User: How does this starting antibody Fv sit on its target, the omega subunit of DNA-directed RNA polymerase from a Limisphaerales bacterium?

Target: MNPELCKKALEKIGDPNLLVNLVSRRARQLRAGVGPLGRPFIPDATNLSLEDIALKEIIEGRITYEYVDEKETEKKGRKRLKF

Starting design: VH: QVQLVQSGAEVKKPGSSVKVSCKASGGKFRLGYIGWVRQAPGQGLEWVGSVLANIGTANYARKFQGRVTITADKSSNIAYMELTSLRFEDTAVYYCARNPPGSGEITIVSPHNAFGVWGQGTTVTVSS VL: QSALTQPPSASGSPGQSVTISCTGTYNDIGYYDFVSWYQQHAGKVPKLMIFEVNKRPSGVPDRFSGSKSGNTASLTVSGLQAEDEADYYCSSGADNPDETVFGGGTKLTVL

The two are predicted to dock like this:
Amino acid sequence: MNPELCKKALEKIGDPNLLVNLVSRRARQLRAGVGPLGRPFIPDATNLSLEDIALKEIIEGRITYEYVDEKETEKKGRKRLKF
Amino acid sequence: QVQLVQSGAEVKKPGSSVKVSCKASGGKFRLGYIGWVRQAPGQGLEWVGSVLANIGTANYARKFQGRVTITADKSSNIAYMELTSLRFEDTAVYYCARNPPGSGEITIVSPHNAFGVWGQGTTVTVSS
Amino acid sequence: QSALTQPPSASGSPGQSVTISCTGTYNDIGYYDFVSWYQQHAGKVPKLMIFEVNKRPSGVPDRFSGSKSGNTASLTVSGLQAEDEADYYCSSGADNPDETVFGGGTKLTVL
Repeated sequence: MNPELCKKALEKIGDPNLLVNLVSRRARQLRAGVGPLGRPFIPDATNLSLEDIALKEIIEGRITYEYVDEKETEKKGRKRLKF
Repeated sequence: QVQLVQSGAEVKKPGSSVKVSCKASGGKFRLGYIGWVRQAPGQGLEWVGSVLANIGTANYARKFQGRVTITADKSSNIAYMELTSLRFEDTAVYYCARNPPGSGEITIVSPHNAFGVWGQGTTVTVSS
Repeated sequence: QSALTQPPSASGSPGQSVTISCTGTYNDIGYYDFVSWYQQHAGKVPKLMIFEVNKRPSGVPDRFSGSKSGNTASLTVSGLQAEDEADYYCSSGADNPDETVFGGGTKLTVL
């Protein structure tokens, strides 16, 4: 992963464990390459690693995250985020 | 179930401003991806703009650029749309809408998401 | 901004199938698979019927289906029923900046 992109994306997300989780999930979607989520949401992605594509998407405000159960997720968040 | 509850009807004069609120309630969900869609009497749906509430990134339809501001207050779970320099043709019902609830514990959200949950609408009337 | 083109009206008899088209550009329709369809009964708020071209939210009957070919998306309502009479809007995002556009709407009449 590009260190400068990681730093910028971390400024948007605020939590390094959440950033790694989000990048990993997005990279898996891009690697699968099928369905609506299998394509990059940024222009000019051809020379980027999948992780750097995800980082740029976060930086440019093309993706973020939400929790499905905010109370329960907040209580259990660290356990779930490890996965 | 998440619900979006909007502020009440507004009557405004040309040249003034309106700020419509949209509160997400129902316990489990933040605002998510909130879009604002308007509908003039007898007309179709028109996208005004949107915000990714978690990170504050907003996008606006080109025709509204410069006179619309869309924001989200994460602590109160309220999104706002402010439209300035009102004209007679801005008379419409203004809806807020959000992405469908996700099924996993963490869901990737983007401006490509559809609008799965709609507020009741806020009528804004611009008249002299 | 590009608008999506829909026929202004469509009609069918109970039990028949009706297809409503939604034509845009490559950037609006052809490239990404983020076409949505909304149903709006008179005086009511819009309801999401189809998202991501062909997916149904929970609670939407399977007689509503979506598809895409090239720059044209389609909503098909099979086994047409009286309660299907409504306005139908397609939507999709433009590629840069991310903007949502709606079609002009199609008034579906059940004969």

Expert: All structures and binding changes here are predictions, not measurements, and numbering is sequential along each chain. Heavy CDR3 pairs backbones with target Thr64, Glu66 and Val68, while heavy CDR2 lies against the same strand. Light CDR1 covers the target loop from Pro36 to Phe41.

User: Are heavy L52R and light D95R likely to strengthen binding?

Expert: No, they are predicted to weaken it greatly. Heavy Leu52 rests on target Thr64, and arginine adds contact with Arg62 and a hydrogen bond to Gly61's backbone. Light residue 95 loses its faint contact with target Arg62. Extra positive charge near that arginine may be unfavorable.

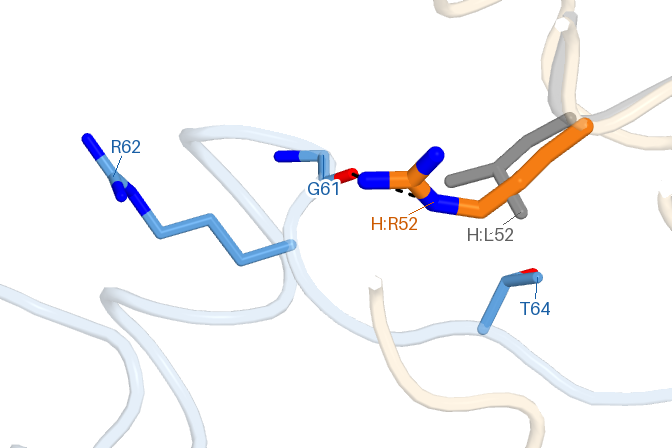
Heavy L52R beside target Gly61, Arg62 and Thr64, with the old side chain gray, the new one orange and target residues blue. Only one of the repeated predictions is pictured each time, with dashes for its possible hydrogen bonds; the discussion ignores those that don't recur across predictions.

User: How would you classify binding after heavy N54D and light Y32W?

Expert: Predicted to decrease. Heavy Asn54 hydrogen-bonds to target Thr64, which aspartate only grazes. Light Trp32 touches target Arg39 and Phe41 but lacks tyrosine's hydrogen bond to Pro40's backbone. Either lost bond could matter.

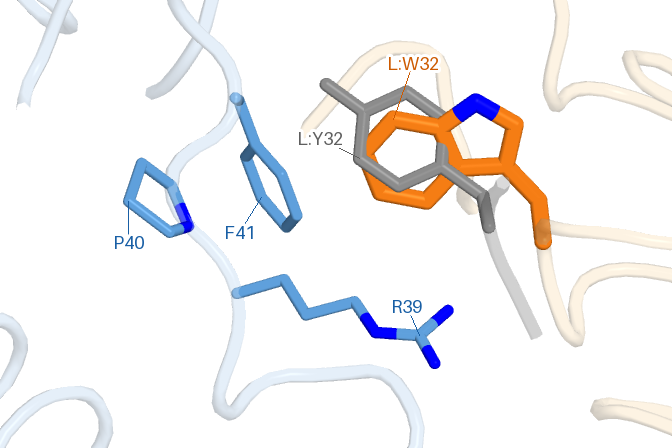
Light Y32W beside target Arg39, Pro40 and Phe41.

User: Would heavy K28R and S110G make the binder worse or better?

Expert: Better, by prediction, so both enter the parent sequence. In heavy CDR1, arginine turns loose contact into a salt bridge with target Asp69. Heavy Gly110 largely gives up serine's contacts with target Phe41 and Ile63, perhaps letting CDR3 settle differently. Their contributions cannot be separated.

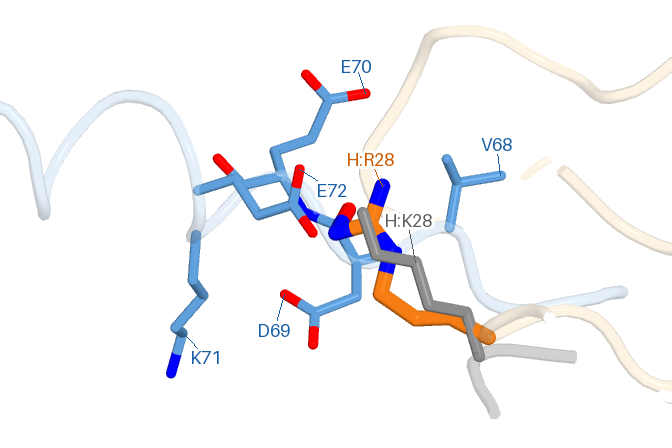
Heavy K28R beside target Val68 through Glu72.

User: Is weaker binding predicted with heavy F29V and light F34D?

Expert: No, better binding is predicted, and both are kept. Heavy residue 29 leaves target Val68, and light residue 34 withdraws from Phe41, only brushing Pro36. Meanwhile, heavy His112 meets target Phe41 and light Asp33 hydrogen-bonds to Gly35's backbone. Removing bulk may let these neighbors fit.

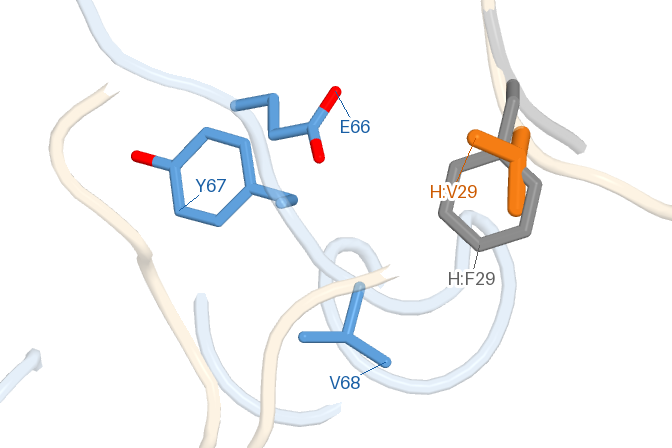
Heavy F29V beside target Glu66, Tyr67 and Val68.

User: Are heavy L52V and S103G likely to improve on that parent sequence?

Expert: No, they are expected to weaken binding sharply. Heavy Val52 still touches target Thr64, while Gly103 loses serine's slight contact with Val68. Heavy Ile108 and Val109 also lose target Leu22 and Tyr65, respectively. The small local changes do not readily explain so large a drop.

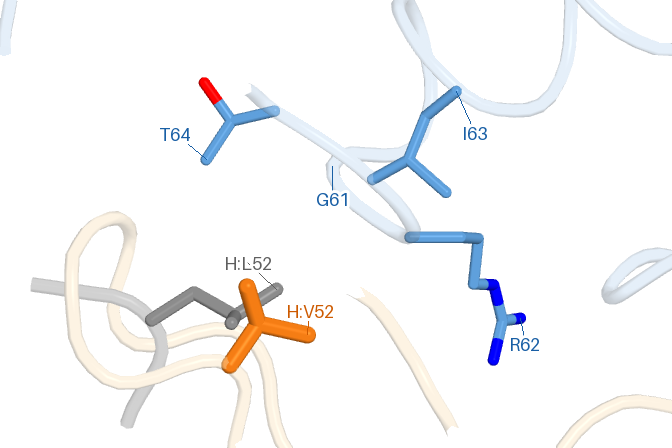
Heavy L52V beside target Gly61 through Thr64.

User: Is predicted binding increased, decreased or unchanged by heavy I55V and G110N?

Expert: Greatly decreased, in the prediction. The shorter heavy Val55 keeps target Gly61 but loses Thr64. Heavy Asn110 presses against target Phe41, which glycine only skims, and heavy Ile108 loses Leu37. Crowding at heavy 110 may contribute.

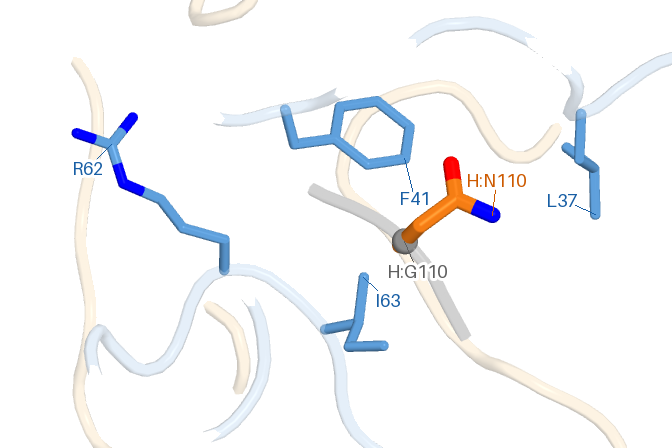
Heavy G110N beside target Leu37, Phe41, Arg62 and Ile63.

User: Hypothetically, would heavy H112G and A114P help or hurt?

Expert: They are predicted to hurt badly. Glycine removes the heavy His112 ring that lies against target Phe41. Heavy residue 114 has no lasting target contact either way, though proline could distort CDR3.

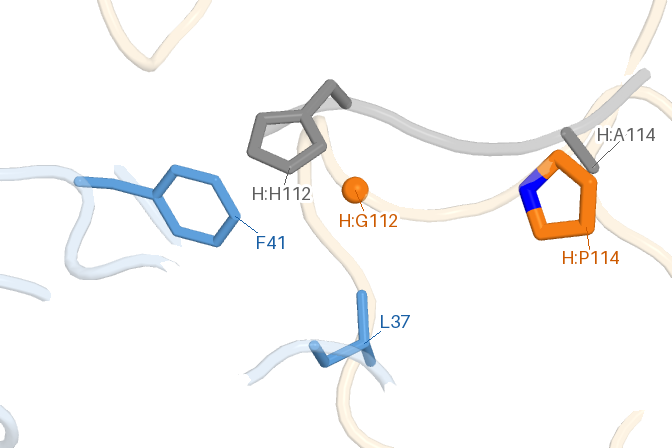
Heavy H112G and A114P with target Leu37 and Phe41, the old binder overlaid on the new pose.

User: Is the heavy R28S and L52E variant expected to bind less well than the parent sequence?

Expert: Yes, weaker binding is predicted. Heavy Ser28 loses the salt bridge to target Asp69. Heavy Glu52 gains a hydrogen bond to target Thr64, but the binder shifts and heavy Asn54 loses its bonds to Thr64 and Tyr65, possibly a poor trade.

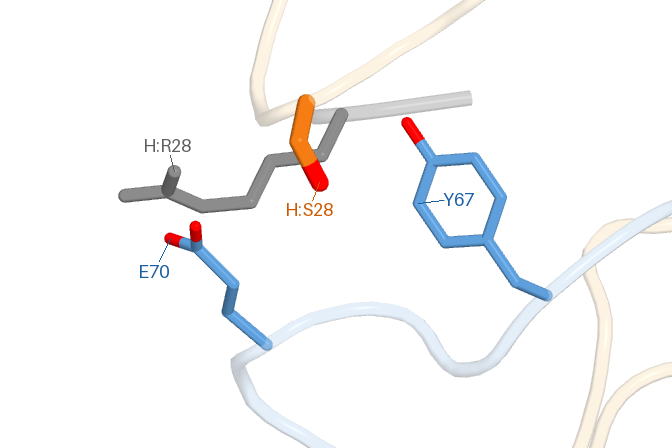
Heavy R28S with target Tyr67 and Glu70, the old binder overlaid on the new pose.

User: Are heavy R28K and Y33F likely to strengthen binding?

Expert: No, they are predicted to be about neutral, and the parent sequence stays. Heavy Lys28 keeps contact with target Glu70 but loses the Asp69 salt bridge, suggesting that bridge is dispensable. Neither ring at heavy 33 consistently reaches the target.

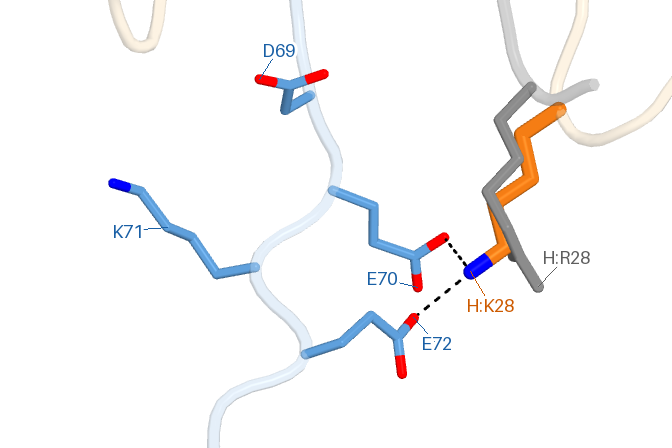
Heavy R28K beside target Asp69 through Glu72.

User: How would you classify the effect of heavy G102H and light D33S?

Expert: Binding is predicted to be about unchanged, and neither is kept. Heavy His102 leans on target Val68, which glycine hardly reaches, while light Ser33 loses the hydrogen bond to Gly35. Gain and loss may cancel.

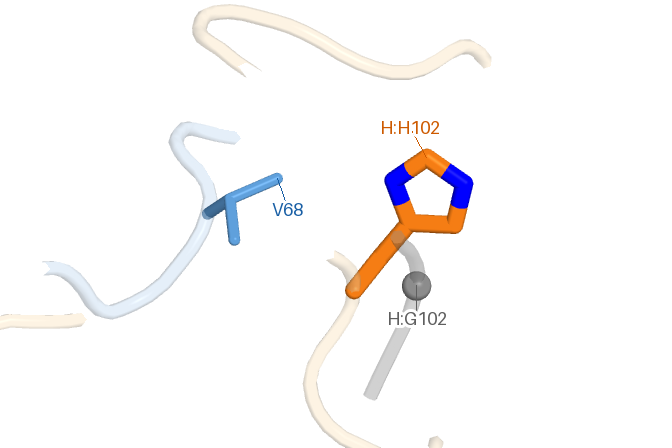
Heavy G102H beside target Val68.

User: Would heavy N54F and I106W make predicted binding worse or better?

Expert: Worse, by prediction. Heavy Phe54 spreads along target Thr64 to Glu66 but cannot form asparagine's side-chain hydrogen bonds. Heavy Trp106 retains isoleucine's contacts, adding target Asn21 and a backbone hydrogen bond to Arg25. The broader contact apparently fails to compensate.

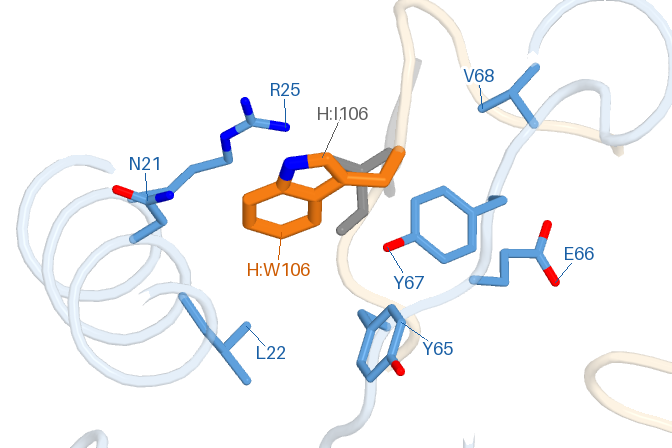
Heavy I106W beside target Asn21, Leu22, Arg25 and Tyr65 through Val68.

User: Is weaker binding expected with heavy R98V and G110N?

Expert: Yes, much weaker binding is predicted. Valine cannot replace heavy Arg98's salt bridge to target Glu66, and asparagine again adds bulk at heavy 110. No reliable pose emerges, so the new contacts are unknown.

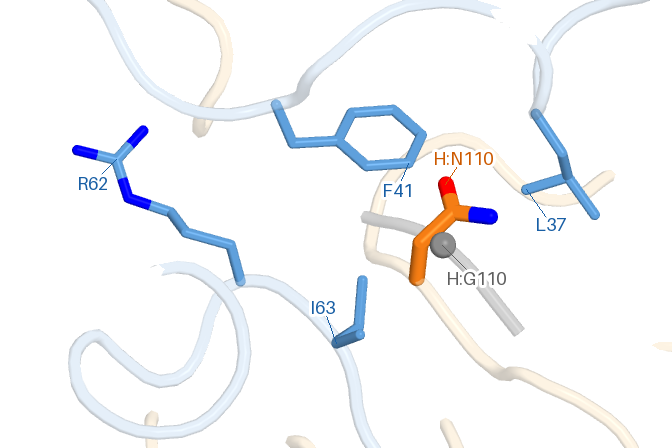
Heavy G110N with target Leu37, Phe41, Arg62 and Ile63.

User: Are heavy G102Y and I106W likely to strengthen binding?

Expert: No, they are expected to weaken it greatly. Heavy Tyr102 settles on target Val68 and Trp106 reaches Asn21 and Phe83, but heavy Ile108 loses Gln29 and light Tyr32 loses its bond to Pro40. Both steps with Trp106 fare poorly, hinting that it displaces CDR3, though neither isolates it.

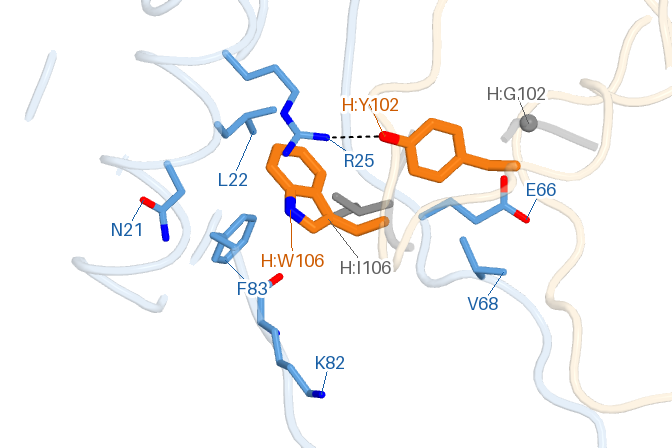
Heavy I106W and G102Y beside target Asn21, Leu22, Arg25, Glu66, Val68, Lys82 and Phe83.

User: Do light D34F and E52H increase, decrease or preserve predicted binding?

Expert: A decrease is predicted. Light Phe34 regains target Pro36 and Phe41, and light His52 touches Pro36 as glutamate does. The heavy His112 and light Asp33 contacts gained earlier disappear, consistent with the ring crowding its neighbors.

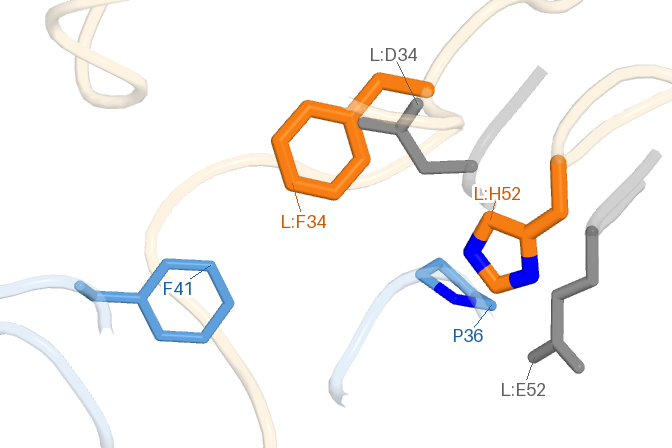
Light D34F and E52H beside target Pro36 and Phe41.

User: Would heavy E105G and light E99R make the binder worse or better?

Expert: Better, by prediction, and both are kept. Heavy Gly105 preserves the backbone hydrogen bond to target Val68 but gives up glutamate's salt bridge to Lys76. Light residue 99 makes no persistent contact before or after. The contacts do not explain the gain.

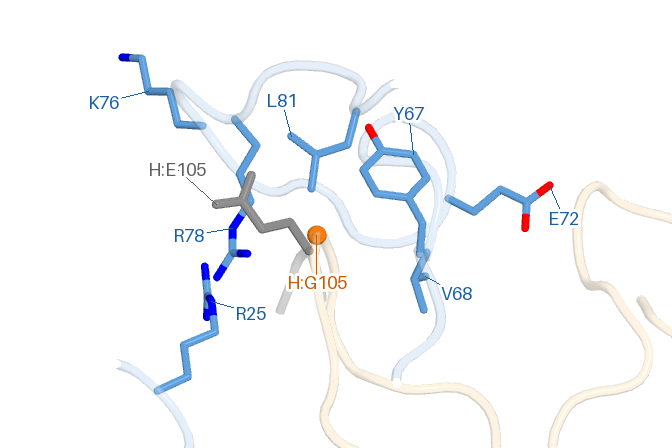
Heavy E105G beside target Arg25, Tyr67, Val68, Glu72, Lys76, Arg78 and Leu81.

User: Which design is best overall?

Expert: This last one, predicted to bind far better than the start, with a confidently modelled interface. It carries heavy K28R, F29V, E105G and S110G, plus light F34D and E99R.

Final design: VH: QVQLVQSGAEVKKPGSSVKVSCKASGGRVRLGYIGWVRQAPGQGLEWVGSVLANIGTANYARKFQGRVTITADKSSNIAYMELTSLRFEDTAVYYCARNPPGSGGITIVGPHNAFGVWGQGTTVTVSS VL: QSALTQPPSASGSPGQSVTISCTGTYNDIGYYDDVSWYQQHAGKVPKLMIFEVNKRPSGVPDRFSGSKSGNTASLTVSGLQAEDEADYYCSSGADNPDRTVFGGGTKLTVL

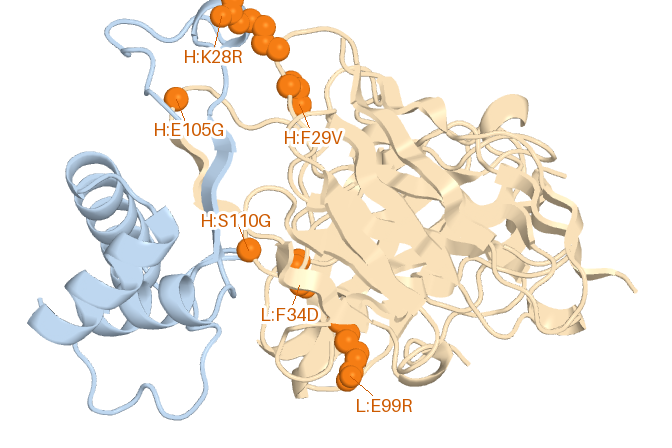
The final complex, with the target pale blue, the binder pale orange and side chains changed from the start as orange spheres.

User: What does this target want from a binder?

Expert: The predictions favor backbone pairing of heavy 105, 107 and 109 with target Val68, Glu66 and Thr64, with isoleucines at heavy 106 and 108 against the target helix. Along the strand, they favor hydrophobic heavy Leu52 and Ile55, hydrogen-bonding heavy Asn54, and the salt bridges from heavy Arg98 to target Glu66 and light Asp98 to target Arg62. Around target Arg39 and Phe41, they favor the rings of heavy His112 and light Tyr31 and Tyr32, with room left at heavy 110 and light 34. Either arginine or lysine suits heavy 28.

They argue against replacing heavy Leu52 or Asn54, placing asparagine at heavy 110, or enlarging heavy 106 to tryptophan. Because every step pairs substitutions, these single-position preferences remain inferences.